# Side-chain swaps in a minibinder against a SocA-like Panacea domain

The surface covered by the binder lay across several helices and loops of the target, an antitoxin SocA-like Panacea domain-containing protein from the Bacteroidota/Chlorobiota group. It offered a mixture of aromatic, aliphatic, polar and charged side chains.

Target sequence: MTIKEKTQAFEFVVFKLINWYKLQNSIIDDTQFNLKNDLNKLKVIKLHFFVSAVNSKTNSLLTVFNNFYAMPYGHVESDIYSNWNKFEFYRIENKNLTILRLNLSENDFALSEKLKSEVSEAIDNLTKINSDLINYNSLQLVELSHKWFSWRSMFSYAKSNYRYSEYIPSNLIIEENKTFELSL

Starting 63-residue binder: MNRTLDRLLNIFSIEELLYFASREPGPSGNIEDAAEFIAEIFGLDEEERAELRRRFEEYERRR

Predicted starting complex, target first:
């Protein structure tokens, strides 16, 4: 899969995250969303991981987003992160997200119907598990990611070798017990 | 009740926050910009940002 194909798939993930955000916060359209939101860079990075992981035993999202690293702020897909300025539909900044093209539909995204279905099903599943996850702030999302064995094991390995990041084999993500909610 | 900064420092060391800030392409690598970047990302108020800046300065002096 080319970097362009990976970034197109990522922007479809963002599209579904925005729809989730709008529904959960009773935002009626993209113009209202652009006026004020907290769907910022770090939140999107964290939520992208959770979308990629939630159905990973049965779908192919981790073969698409196959370059997750354990970093201080959690799981990060390094190809997406390195190409952050190459997005066509969204500008995702430290404070917020701006939709550059209003009123997009699923047909505007150039990826397979299979991938669209897998992303949509992952979002649906996350919403059923924790409908409030989209509204966690960046710190909560980082705290949650730090509970995952895949992050804890690989980041500990990185630190013991005086590094700040470490590649995460997809099997660690696929096979671990998954959590999508901070405990009380 | 914990302030946002207290929760942040419970998760991250000062070194980790400075590393995180240094990875962004941006205007400068100075401590004031790093503290403002972290404050922006994690929603720290002005008092918390000033305290983070002081902790960054202290860390850099000891290094």
């Amino acid at each position: 899969m080319t970097i362009k194909e990976k970034t197109q798939a990522f922007e479809f993930v963002v599209f579904k995250l925005i729809n989730w955000y709008k529904l959960q916060n009773s935002i009626i359209d993209d113009t209202q969303f652009n006026l004020k939101n907290d769907l910022n860079k770090l939140k999107v990075i964290k939520l992208h991981f959770f979308v990629s992981a939630v159905n990973s035993k049965t779908n192919s999202l981790l073969t698409v987003f196959n370059n997750f690293y354990a970093m201080p702020y959690g799981h990060v897909e390094s190809d997406i992160y390195s190409n952050w300025n190459k997005f066509e539909f969204y500008r995702i900044e430290n404070k917020n997200l701006t939709i550059l093209r209003l009123n997009l539909s699923e047909n505007d995204f150039a990826l397979s119907e299979k991938l669209k279905s897998e992303v949509s099903e992952a979002i649906d599943n996350l919403t059923k598990i924790n409908s409030d996850l989209i509204n966690y702030n960046s710190l909560q999302l980082v705290e949650l990611s730090h509970k995952w064995f895949s992050w804890r094991s690989m980041f500990s390995y990185a630190k013991s070798n005086y590094r700040y990041s470490e590649y995460i084999p997809s099997n660690l993500i696929i096979e671990e017990n998954k959590t999508f909610e901070l405990s009380l | 009740m914990n302030r946002t900064l207290d929760r942040l420092l419970n998760i991250f060391s000062i070194e980790e926050l400075l590393y995180f800030a240094s990875r962004e392409p941006g205007p400068s690598g100075n401590i004031e910009d790093a503290a403002e970047f972290i404050a922006e990302i994690f929603g720290l108020d002005e008092e918390e940002r000033a305290e983070l800046r002081r902790r960054f300065e202290e860390y850099e002096r000891r290094r």

All structures and outcomes here were computed from models of the interface, and none was measured. Each candidate was built on and compared with the best design so far, called the reference. The first reference was the starting binder, which the modelling could not place reliably on the target.

## The first helix and adjoining loop

Swapping binder Phe12 to Pro was predicted to hurt. Proline removed an aromatic ring and constrained the loop backbone, but neither version docked convincingly, so no contact explained the result.

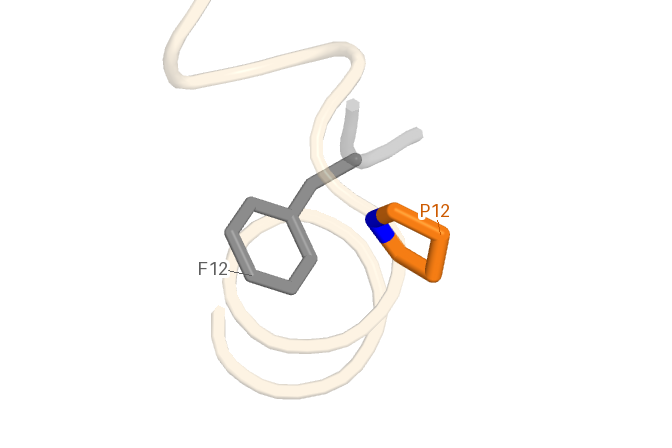
Phe12 to Pro, with the old binder overlaid on the new pose, the old side chain gray, the new one orange and no target residue (blue in the close-ups) near enough to draw. Only one of the repeated predictions is pictured each time, with dashes for its possible hydrogen bonds; the text follows the consensus of the predictions, so the two can differ.

Leu8 to Phe, in the binder's first helix, was expected to weaken binding. With the bulkier ring the placement remained uncertain, leaving the cause unclear.

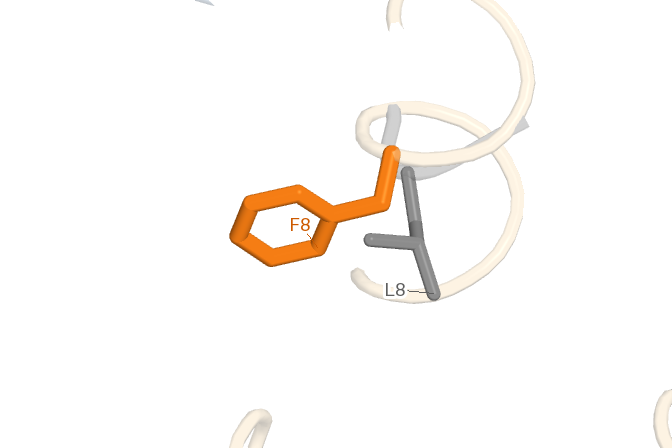
Leu8 to Phe, with the old binder overlaid on the new pose and no target residue within drawing range.

With Ile11 changed to Lys in the same helix, the binder was predicted to bind far more tightly. It now had a defined position, in which Lys11 lay against target Glu143 and His146 and hydrogen-bonded to the histidine. A long, flexible side chain probably suited this partly polar patch better than short, branched isoleucine. This candidate became the reference.

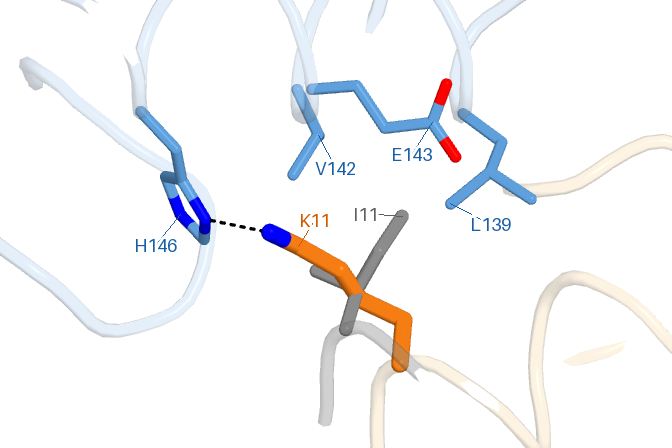
Ile11 to Lys beside target Leu139, Val142, Glu143 and His146.

## The second and fourth helices

Arg23 to Leu and Phe56 to Leu, made together in the binder's second and fourth helices, were predicted to be advantageous. Neither position touched the target consistently before or after, although binder Glu40 gained contact with target Lys95. The effect may have been indirect and could not be assigned to either swap. Both were carried forward.

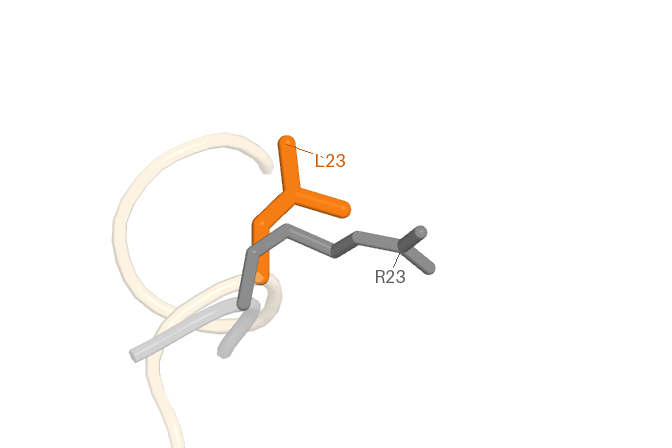
Arg23 to Leu, with no target residue close enough to show.

## Around target Leu42, Tyr73 and Tyr164

The candidate combining Tyr19 to Phe with Ile41 to Val was predicted to bind far more weakly. In the reference, Tyr19 on the second helix rested against target Tyr164. Ile41 on the third helix nestled against target Leu42, Tyr73 and Asn94, while its backbone hydrogen-bonded to target Asn40 and Ser138. The swaps removed only a hydroxyl and a methylene group, yet the binder no longer docked reliably. Their separate shares were unknown.

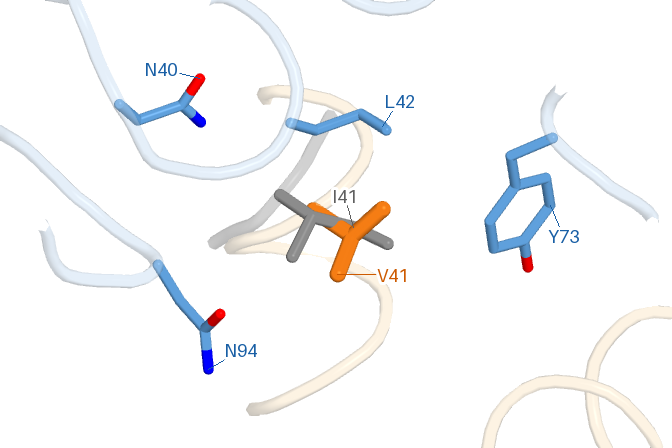
Ile41 to Val, overlaid on the earlier pose, with target Asn40, Leu42, Tyr73 and Asn94.

On its own, Ile41 to Ser was expected to hurt badly. Serine kept the backbone hydrogen bonds but lost isoleucine's side-chain packing. Elsewhere, binder Tyr19 reached target Pro72, while Lys11 lost target Glu143 and Phe20 lost target Tyr164. Backbone bonding apparently could not make up for the missing hydrophobic bulk.

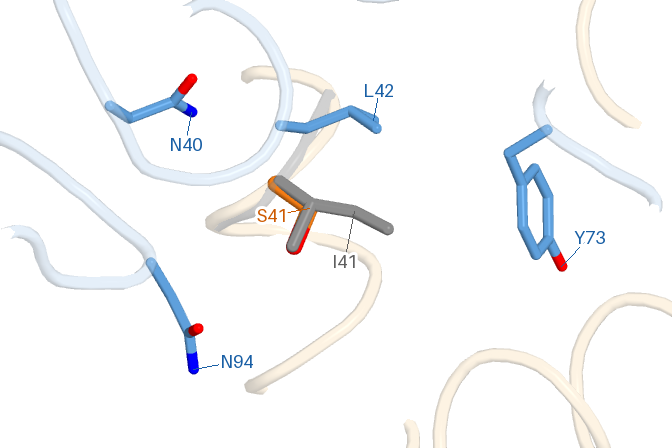
Ile41 to Ser among target Asn40, Leu42, Tyr73 and Asn94.

Pairing Phe12 to Glu with Ile41 to Lys was predicted to be very damaging. Binder Phe12 had lain against target Tyr73 and His146, so both swaps put charges where nonpolar groups had met the target. Either or both could have caused the loss of a dependable pose.

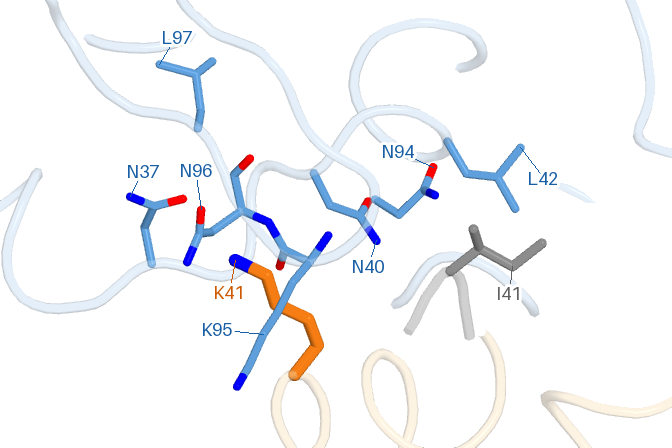
Ile41 to Lys, overlaid on the earlier pose, with nearby target residues including Asn40, Leu42, Asn94 and Lys95.

Changing binder Tyr19 to Trp gave a candidate predicted to bind more weakly. Tryptophan met target Tyr164 just as tyrosine had, so the contacts did not explain the decline. The larger ring may have fitted less well.

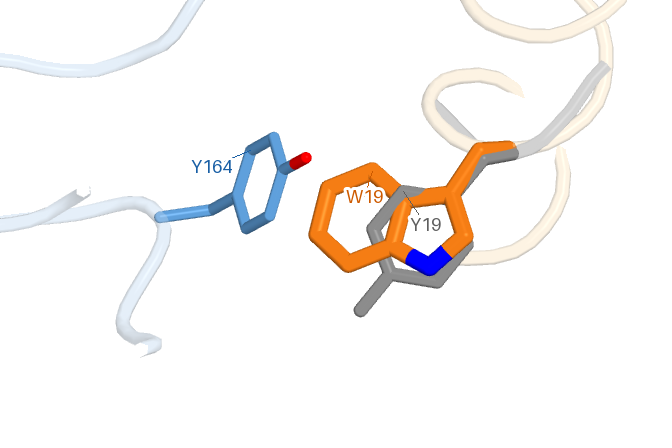
Tyr19 to Trp next to target Tyr164.

## Target Glu143 and the Asn40 and Lys95 loops

Arg7 to Lys, in the binder's first helix, was expected to hurt. Arginine had formed a salt bridge with target Glu143, whereas lysine only grazed target Leu139. Because the positive charge was preserved, arginine's reach and broad guanidinium group were probably what mattered.

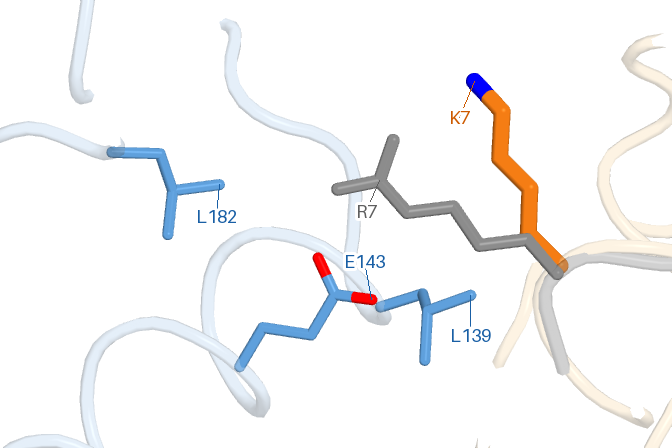
Arg7 to Lys near target Leu139, Glu143 and Leu182.

Much weaker binding was predicted for Tyr19 to Met together with Ile41 to Gln. The first swap removed the ring facing target Tyr164, and the second put a polar amide beside target Leu42 and Tyr73. No reliable placement remained. This agreed with a need for hydrophobic packing at binder position 41, without isolating it.

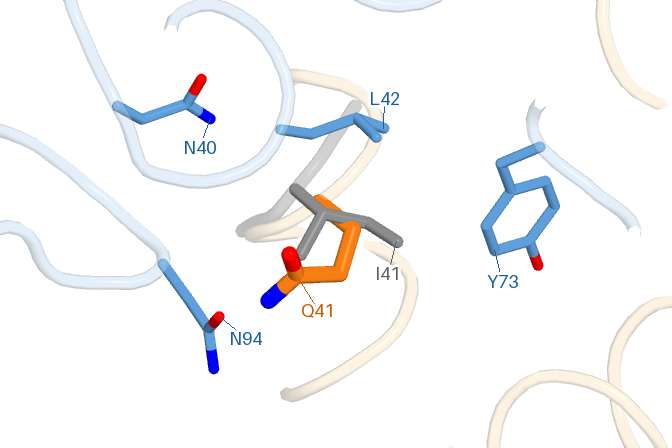
Ile41 to Gln, overlaid on the earlier pose, with target Asn40, Leu42, Tyr73 and Asn94.

Replacing binder Arg7 with Asn was predicted to be severely damaging, and the docking became uncertain. Short, neutral asparagine could not reproduce the salt bridge to target Glu143. Lacking both reach and charge may be why it fared worse than lysine.

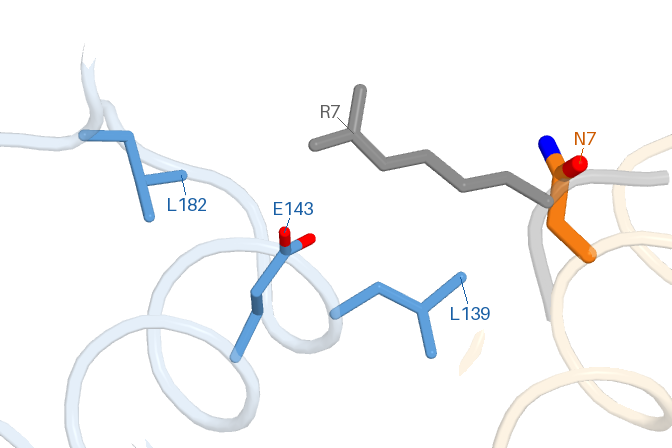
Arg7 to Asn near target Leu139, Glu143 and Leu182.

Glu40 to Asp, in the binder's third helix, was expected to help. Both acids touched target Asn94 and Lys95 and hydrogen-bonded through the backbone to target Asn40. The only new feature was binder Arg49 approaching target Lys95, a like-charge pairing unlikely to be beneficial. The shorter acid may have fitted more neatly, but the contacts did not account for the gain. This candidate became the reference.

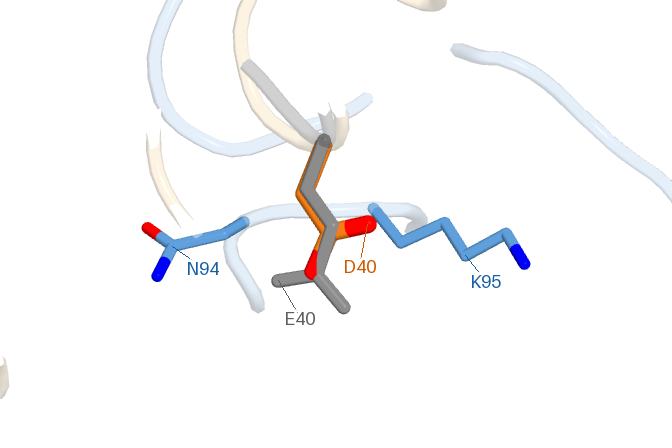
Glu40 to Asp beside target Asn94 and Lys95.

## The aromatic contacts at target Tyr73

The swap of binder Phe12 to Thr was predicted to weaken binding greatly. Threonine still touched target Tyr73 and added a hydrogen bond to it, but no longer reached target His146. Binder Glu16 gained a salt bridge to target Lys159, Leu17 met target Tyr73, and Tyr19 met target Pro72. Meanwhile, binder Lys11 and Asp40 lost their hydrogen bonds to the target, and Phe20 left target Pro72. These shifts suggested that the ring had helped hold the whole interface in register.

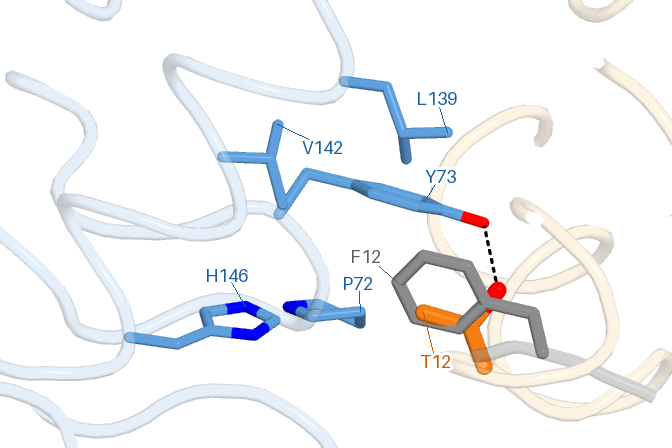
Phe12 to Thr with target Pro72, Tyr73, Leu139, Val142 and His146.

Phe42 to Leu, in the binder's third helix, was also expected to hurt heavily. The ring had sat against target Leu42, Tyr73, Ser138 and Leu139, and with leucine the binder had no trustworthy position. Hydrophobicity alone seemed insufficient where a large, flat side chain had filled the space.

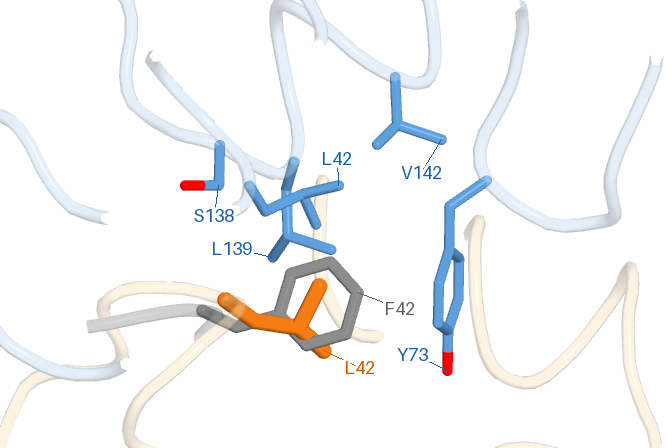
Phe42 to Leu among target Leu42, Tyr73, Ser138, Leu139 and Val142.

## The rim of the interface

Binder Leu23 to Met was predicted to be tolerated, with essentially no change. Leucine only brushed target Tyr164 in this reference, and methionine made fuller contact. That extra packing seemed worth little, and Leu23 stayed.

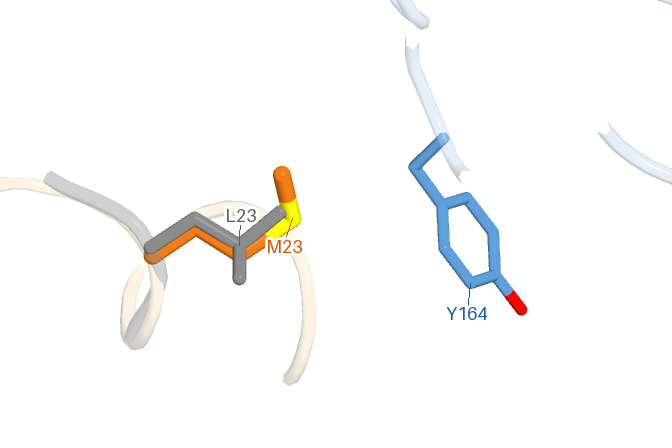
Leu23 to Met next to target Tyr164.

Arg53 to Gln, in the binder's fourth helix, left predicted binding about the same. Neither residue engaged the target consistently. Binder Arg7 gained contact with target Leu139, Phe12 gained target Val142, and Arg49 moved away from target Lys95. These adjustments brought no clear benefit, and the swap was not kept.

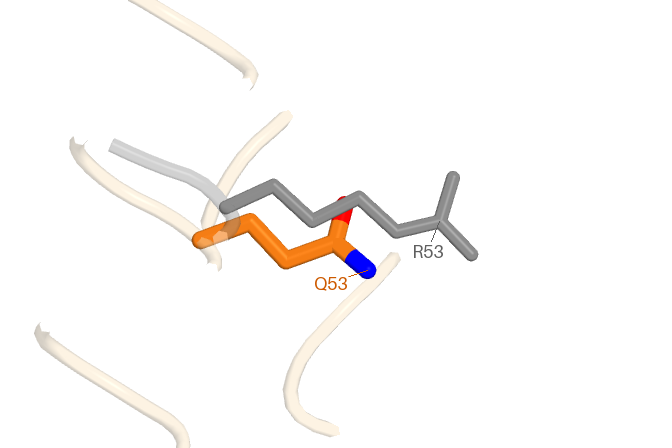
Arg53 to Gln, with no target residue near enough to draw.

Changing binder Lys11 to Met was expected to make little difference. Methionine kept target Glu143 and added Leu139 but gave up His146 and its hydrogen bond, while binder Phe42 lost target Ser138. Lysine's charge and hydrogen bond therefore appeared dispensable. Length and flexibility, which methionine shares and isoleucine lacks, offered a better explanation for this position. Lys11 was retained.

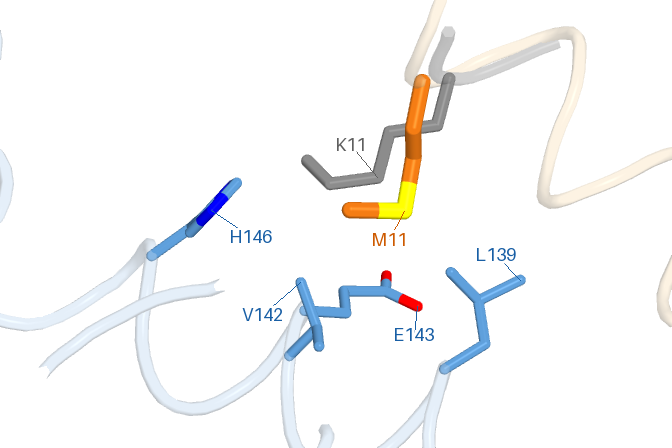
Lys11 to Met beside target Leu139, Val142, Glu143 and His146.

## What the predictions favored

The best design overall carried Ile11 to Lys, Arg23 to Leu, Phe56 to Leu and Glu40 to Asp. It had a well-defined modelled interface and was predicted to bind far more tightly than the start.

Final binder: MNRTLDRLLNKFSIEELLYFASLEPGPSGNIEDAAEFIADIFGLDEEERAELRRRLEEYERRR

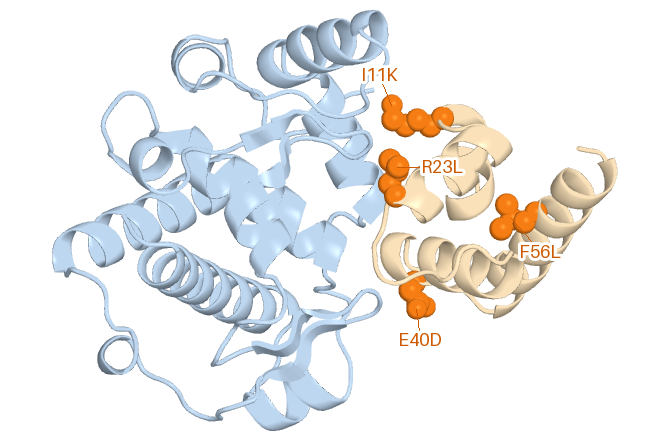
The final complex, with the target pale blue, the binder pale orange and the side chains differing from the start shown as orange spheres.

The predictions favored a hydrophobic center around target Leu42, Tyr73 and Leu139. The binder supplied branched, nonpolar Ile41 and aromatic Phe42, with Phe12 spanning target Tyr73 and His146. Binder Tyr19, preferred over tryptophan, joined Phe20 against target Tyr164. Binder Leu8, Glu24 and Phe37 also met the target, at Leu139, Tyr81 and Asn94 respectively, but were not varied in a docked design.

Around that center, the models preferred arginine at binder position 7 to reach target Glu143, a long unbranched side chain at 11, and aspartate over glutamate at 40. Positions 23 and 53 accepted the alternatives tried. The swaps to avoid, by these predictions, were those that shortened Arg7 or made positions 12, 41 or 42 smaller or more polar, even when a hydrogen bond was kept or gained.